Q: The target is an ArpU family phage packaging/lysis transcriptional regulator from Bacillota.

Target sequence: MDVLAIPQIDRKGTARKVKKFFEYDYPGICRRAGNNPAGIKAVVIDGMPKSPSFDNSSEEKLTDFIEKQVDYEKVVKAIRALDEMSKDIIMYNIIEKQSNSWCYRRFHMTSSRYDDYKKYALNAFADSYEYQTFGETDLHEYLSD

Starting minibinder: SEDERELERLFEEALEAQREFEEAYERAGGDIDADEFVDALSNFLAKAKAALDKLREINRKNQ

This is the structural model for those sequences.
């Protein structure tokens, strides 16, 4: 029986890349969509245009606006597709920046066990986000030869 | 024109959906996992895309 070739993933490296995504890229995605990256009230950046018009400038503005909202929607959907523990880790520890100790006490586990679940959650996000972006964004780190 | 009235209607629907999305975001307190928030976001994007599609149609007719 042939086994499908599966790229070997550096799970620690992938977790680091996902943490960097949420630290450096996600806030900009939220701001460009006019949404709050940390659960505080949204900063108003430009909303949908107030009225229609019949020129290419209006079409371009509406296109750009929708693309920014879709970028944000892709992150939201990627998080929502995760199992409940992984979602909670991403929401509390990564987005809301609660400490590791706050999290493992809330989840009633040891620090060591929590670290394993966190690595799993971050890797699960990389898988989910690659799917939501149709492969355009791959946050995996691969093992080199 | 009929196309212009339809575009205006679609635009107003998208603007209302945007307000509903913003209100849902506030009620959820930033919880992006909340069904109310996600449903409102999806509805807003559907309405905005409908307005864009109509605008593109009108622009092609006016070439």
């Amino acid at each position: 029986m042939d086994v499908l070739a599966i790229p070997q993933i550096d799970r620690k490296g992938t977790a680091r890349k996902v943490k960097k995504f949420f630290e450096y890229d996600y806030p900009g995605i939220c701001r460009r969509a006019g949404n709050n990256p940390a659960g505080i009230k949204a900063v108003v950046i430009d909303g949908m245009p107030k009225s229609p018009s019949f020129d290419n400038s209006s079409e371009e503005k509406l296109t750009d606006f929708i693309e920014k909202q879709v970028d944000y929607e892709k992150v939201v959907k990627a998080i929502r597709a995760l199992d409940e523990m992984s979602k909670d880790i991403i929401m509390y520890n990564i987005i809301e920046k609660q400490s590791n100790s706050w999290c493992y006490r809330r989840f009633h586990m040891t620090s060591s066990r929590y670290d394993d679940y966190k690595k799993y959650a971050l890797n699960a996000f990389a898988d989910s986000y690659e799917y939501q972006t149709f492969g355009e964004t791959d946050l995996h780190e691969y093992l080199s030869d | 024109s009929e196309d212009e009235r339809e575009l205006e209607r679609l635009f107003e629907e998208a603007l209302e959906a945007q307000r509903e999305f913003e209100e849902a975001y506030e009620r959820a307190g930033g919880d992006i996992d909340a069904d109310e928030f996600v449903d409102a976001l999806s509805n807003f994007l559907a309405k905005a895309k409908a307005a864009l599609d109509k605008l593109r149609e009108i622009n092609r007719k006016n070439q």

The structures and binding effects here are all predictions, so experiments might show something different. What happens with isoleucine in place of Ala48, in the binder's second helix?

A: Predicted affinity is about the same. Alanine already rests against the target's Ile66, and isoleucine keeps that contact while reaching the target's Leu62. There seems to be room for a larger nonpolar side chain, but no reward for it. The starting design remains the baseline, the best so far and the one each change is made on.

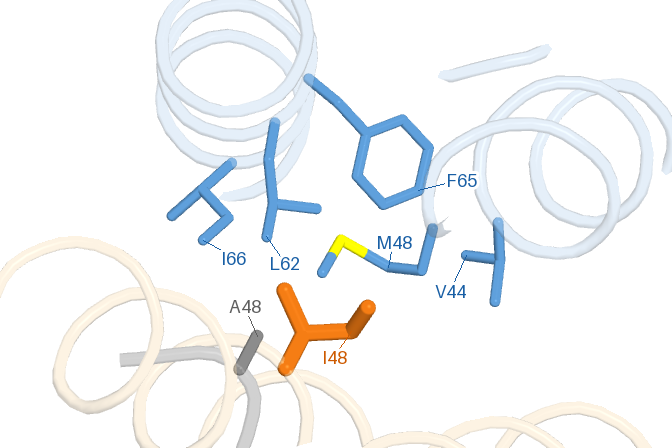
Isoleucine (orange) in place of the binder's Ala48 (gray), with target residues in blue, including Leu62, Phe65 and Ile66. These views use one predicted model apiece and draw its polar contacts as dashes; the text counts only contacts that most of the models share.

Q: What about threonine in place of Gln18, in the first helix?

A: The change makes little difference to predicted affinity. Glutamine has no steady partner, whereas threonine touches the target's Ile45. The binder's Phe21 also meets that isoleucine, and its Glu22 hydrogen-bonds to the backbone there. These added contacts bring no clear benefit, so Gln18 stays.

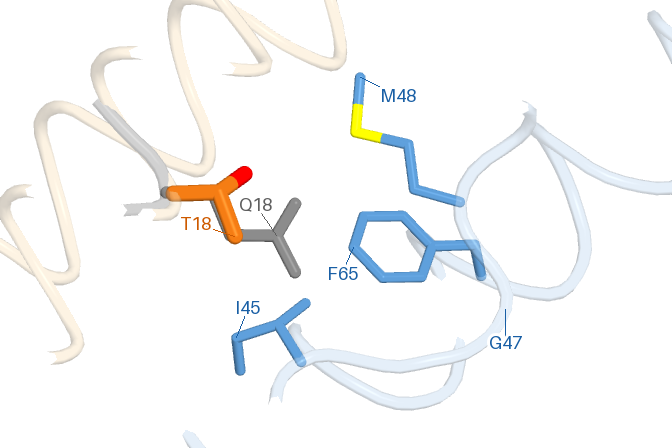
Threonine in place of Gln18, shown with the target's Ile45, Gly47, Met48 and Phe65.

Q: How does serine in place of Leu41, in the second helix, fare?

A: Predicted affinity is far lower. Leucine lies against Tyr72 and Glu73 on a target helix, while serine only grazes Glu73. The binder's Phe37 loses its contact with Tyr72 too. A small polar side chain probably cannot cover the ring and carbon surface that leucine buries. The baseline keeps Leu41.

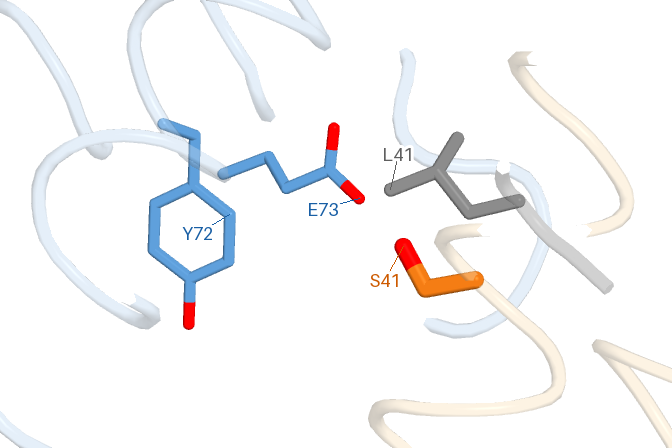
Serine in place of Leu41, shown with the target's Tyr72 and Glu73.

Q: And isoleucine in place of Phe11, in the first helix?

A: This round leaves predicted affinity roughly level. Phenylalanine sits against Met48, Pro49 and Pro52 in a target loop, and isoleucine meets the target's Val44 instead. One nonpolar contact may be making up for the others. Phe11 is retained.

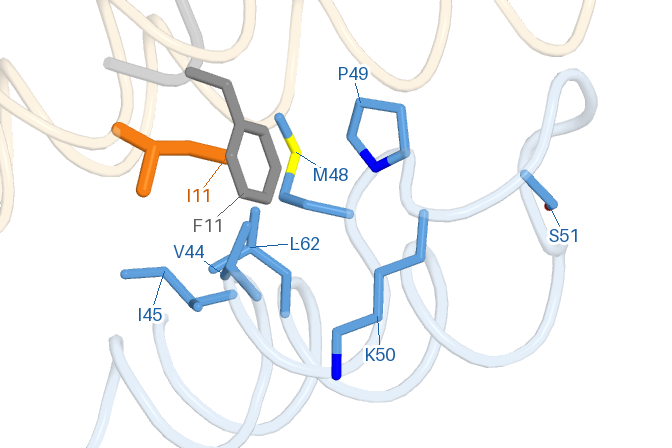
Isoleucine in place of Phe11, with target residues including Val44, Met48 and Pro49.

Q: What does lysine in place of Tyr25, further along that helix, do?

A: It gives higher predicted affinity. Tyrosine hydrogen-bonds to the backbone of the target's Asn36, whereas lysine bonds to the target's Asn35 and the backbone of its Gly34. A flexible chain ending in an amino group may reach these polar partners more easily than a rigid ring. The binder's Leu7 also picks up the target's Phe54, but it does that in earlier rounds without benefit. The design with Lys25 becomes the baseline.

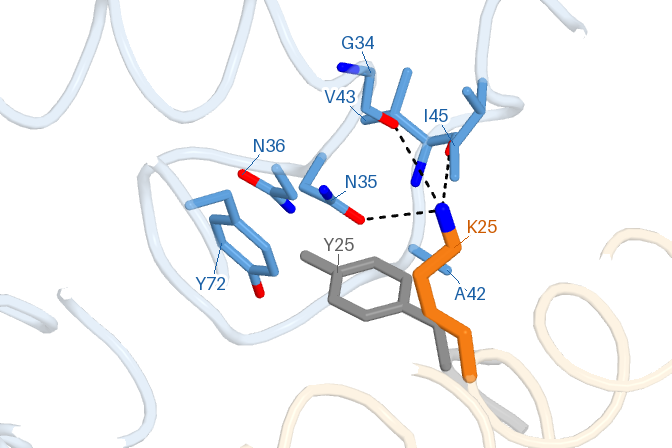
Lysine in place of Tyr25, with target residues including Gly34, Asn35 and Asn36.

Q: What comes of histidine in place of Leu52, in the second helix?

A: Predicted affinity is lower than the baseline's. Leucine nestles among the target's Leu62, Thr63 and Ile66. Histidine keeps those neighbours and adds a hydrogen bond to Thr63, but the binder's Arg56 loses its own bond to that threonine. A polar ring probably suits this largely nonpolar patch less well, and Leu52 stays.

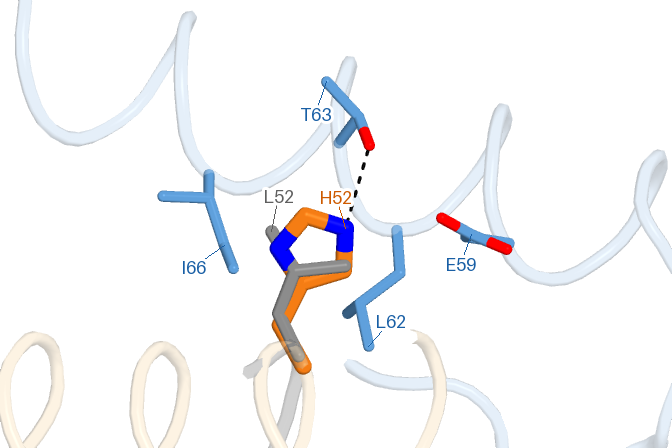
Histidine in place of Leu52, shown with the target's Glu59, Leu62, Thr63 and Ile66.

Q: How about asparagine in place of Phe44, in the same helix?

A: Predicted affinity hardly moves. Phenylalanine leans on the target's Phe65, which asparagine only brushes. Meanwhile the binder's Ala48 gains contact with Phe65, and its Leu45 with the target's Ile66, which may offset the loss. The change is not carried forward.

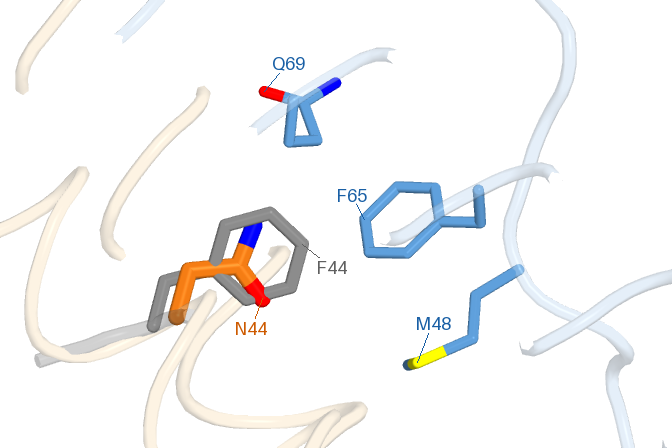
Asparagine in place of Phe44, shown with the target's Met48, Phe65 and Gln69.

Q: What happens with tyrosine in place of Leu52?

A: The result is far lower predicted affinity. Tyrosine keeps leucine's partners, reaches the target's Glu59 and hydrogen-bonds to its Thr63. However, salt bridges disappear between the binder's Arg56 and the target's Glu59, and between the binder's Asp33 and the target's Arg80. Taken with histidine, this suggests that a polar ring fits poorly here even when it finds a hydrogen bond, and that the larger ring disturbs more. Leucine remains.

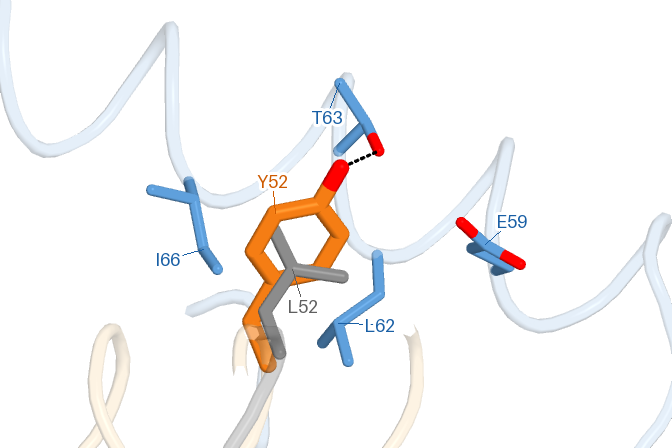
Tyrosine in place of Leu52, shown with the target's Glu59, Leu62, Thr63 and Ile66.

Q: And threonine in place of Asp33, in the loop between the binder's helices?

A: Here predicted affinity is higher. Aspartate forms salt bridges with the target's Arg80 and Lys87, but also sits near the like charge of its Glu84. Threonine gives up those bridges and settles against the target's Ile79, Arg80, Lys87 and Met91. The binder's Asp39 now pairs with Arg80, and its Val38 and Ser42 engage the target's Lys77. Less repulsion and better nonpolar contact could both contribute. Thr33 joins Lys25 in the baseline.

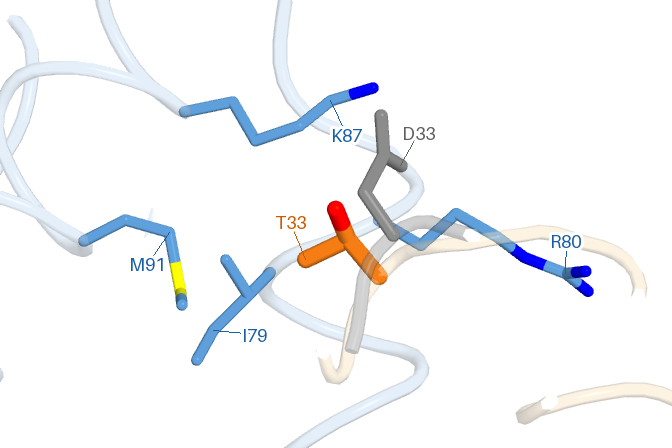
Threonine in place of Asp33, shown with the target's Ile79, Arg80, Lys87 and Met91.

Q: What does tyrosine in place of Phe11 do?

A: It leaves predicted affinity essentially unchanged. Both rings lie along the target's Met48, Pro49, Ser51 and Pro52. Tyrosine adds a hydrogen bond to the backbone of Pro49 but loses the target's Leu62. The new bond may do little more than replace one to water. The baseline keeps Phe11.

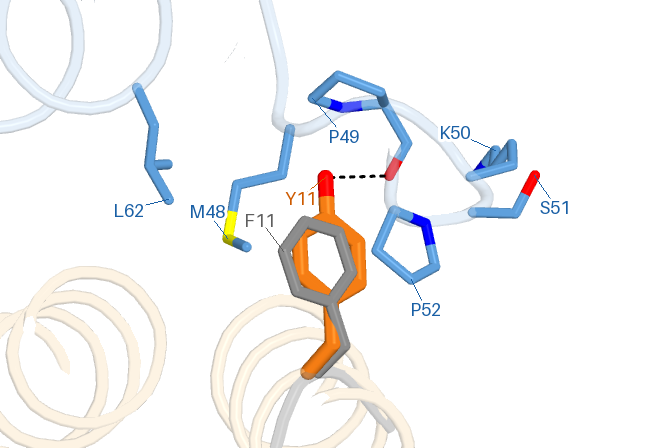
Tyrosine in place of Phe11, with target residues including Met48, Pro49, Ser51 and Pro52.

Q: How does leucine in place of Phe44 compare?

A: Its predicted affinity is similar to the baseline's. Phenylalanine now touches the target's Met48 as well as Phe65, while leucine just skims Phe65. As with asparagine, the binder's Leu45 gains the target's Ile66. The ring appears dispensable, but neither replacement improves on it, so it stays.

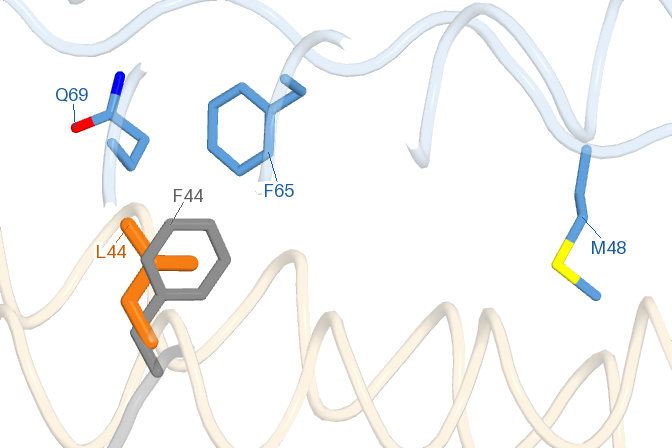
Leucine in place of Phe44, shown with the target's Met48, Phe65 and Gln69.

Q: What about lysine in place of Ala48?

A: Predicted affinity comes out lower. Lysine keeps alanine's contact with the target's Ile66, reaches its Ile45 and hydrogen-bonds to its Gln69. But the binder shifts position: its Phe11 leaves the target's Ser51 and Pro52, and its Phe44 leaves the target's Met48. Since isoleucine is tolerated in an earlier round, lysine's length or charge is the likely problem. Ala48 is kept.

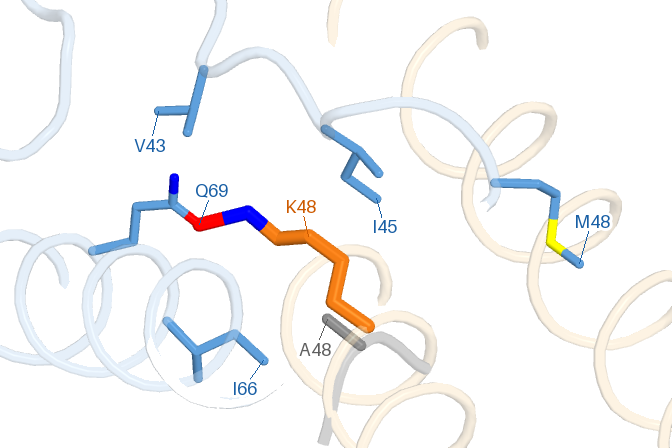
Lysine in place of Ala48, with target residues including Ile45, Ile66 and Gln69.

Q: And valine in place of Ile58, near the end of the second helix?

A: There is no clear change in predicted affinity. Isoleucine touches the target's Phe54, and the shorter valine has no lasting contact. The binder's Glu4, Leu7 and Leu55 also meet Phe54, which may explain why the loss matters little. The baseline stands.

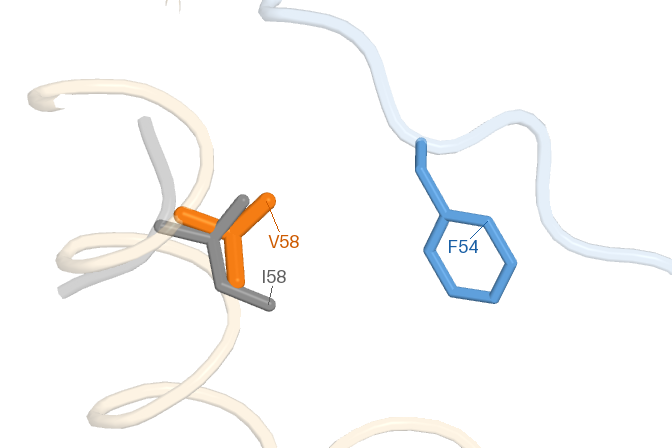
Valine in place of Ile58, shown with the target's Phe54.

Q: What comes of leucine in place of Thr33?

A: Predicted affinity holds about steady. Leucine touches the same target residues as threonine, namely Ile79, Arg80, Lys87 and Met91, although the binder's Ile32 loses the target's Val76. The site seems to accept a larger side chain with no hydroxyl. Thr33 stays.

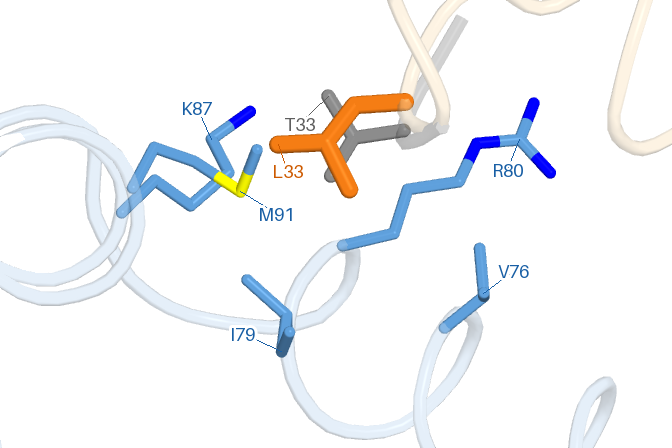
Leucine in place of Thr33, shown with the target's Val76, Ile79, Arg80, Lys87 and Met91.

Q: How does asparagine in place of Arg56, in the second helix, fare?

A: It roughly matches the baseline in predicted affinity. Arginine makes a salt bridge with the target's Glu59 and a hydrogen bond to its Thr63. Asparagine makes neither, though it still touches Glu59. Competition from water may leave those bonds with little net value. The change is set aside.

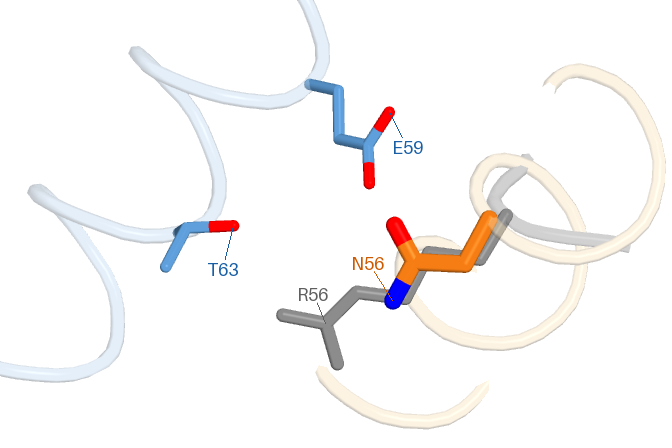
Asparagine in place of Arg56, shown with the target's Glu59 and Thr63.

Q: And lysine in place of Arg56?

A: Again, predicted affinity is about the same. Lysine preserves the positive charge and rests against the target's Glu59, yet reproduces neither of arginine's polar bonds. This supports the idea that they contribute little. Arg56 remains.

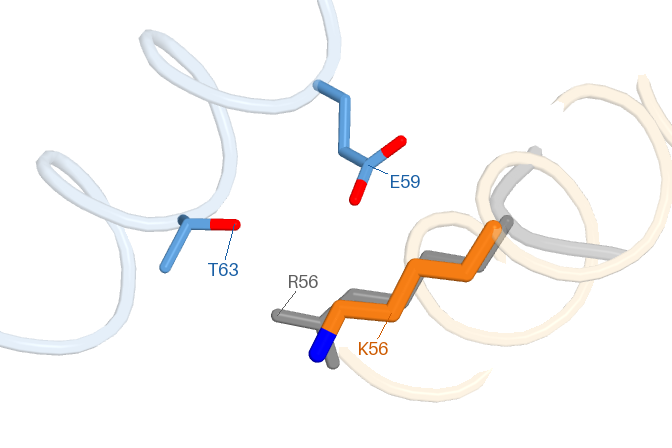
Lysine in place of Arg56, shown with the target's Glu59 and Thr63.

Q: What happens with valine in place of Thr33?

A: The two designs are comparable in predicted affinity. Valine has nearly threonine's shape, with a methyl for the hydroxyl, and meets the same Ile79, Arg80, Lys87 and Met91 on the target. With threonine, leucine and valine faring alike, what seems to count is an uncharged side chain covering this patch. The baseline keeps Thr33.

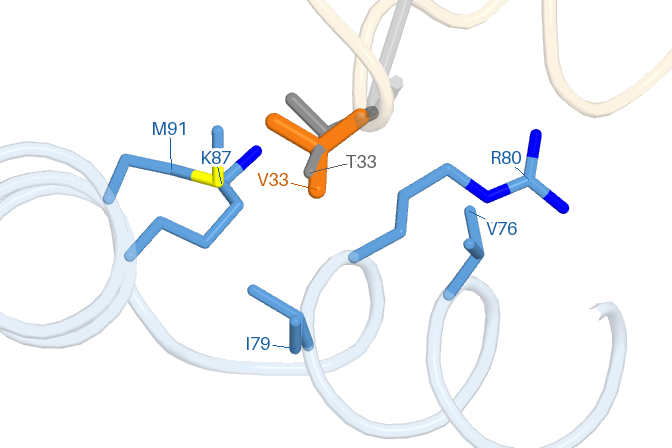
Valine in place of Thr33, shown with the target's Val76, Ile79, Arg80, Lys87 and Met91.

Q: Which design is best overall?

A: The one with lysine in place of Tyr25 and threonine in place of Asp33. Its predicted affinity is far higher than the starting design's.

Its sequence is: SEDERELERLFEEALEAQREFEEAKERAGGDITADEFVDALSNFLAKAKAALDKLREINRKNQ

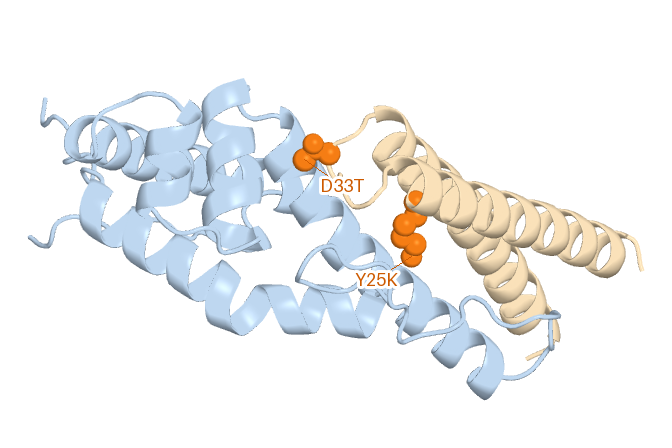
The whole complex, with the target in pale blue, the binder in pale orange and the binder's Lys25 and Thr33 as orange spheres.

Q: What does this target want from a binder?

A: The predictions favor a second helix that lays nonpolar side chains along the target's helical surface. The clearest cases are the binder's Leu41, against the target's Tyr72 and Glu73, and its Leu52, against the target's Leu62, Thr63 and Ile66. Between them, binder position 48 accepts alanine or isoleucine.

They also favor an uncharged residue at binder position 33, where threonine, valine and leucine serve about equally. Lysine is preferred to tyrosine at binder position 25, although it has no steady target contact in the final model, so the reason is uncertain. Binder positions 11, 18, 44, 56 and 58 tolerate the changes tried.

The changes to avoid, for their lower predicted affinity, are a small polar residue such as serine at binder position 41, polar rings at 52, lysine at 48 and aspartate at 33. At these sites, the predictions favor a good nonpolar fit over an extra hydrogen bond or salt bridge.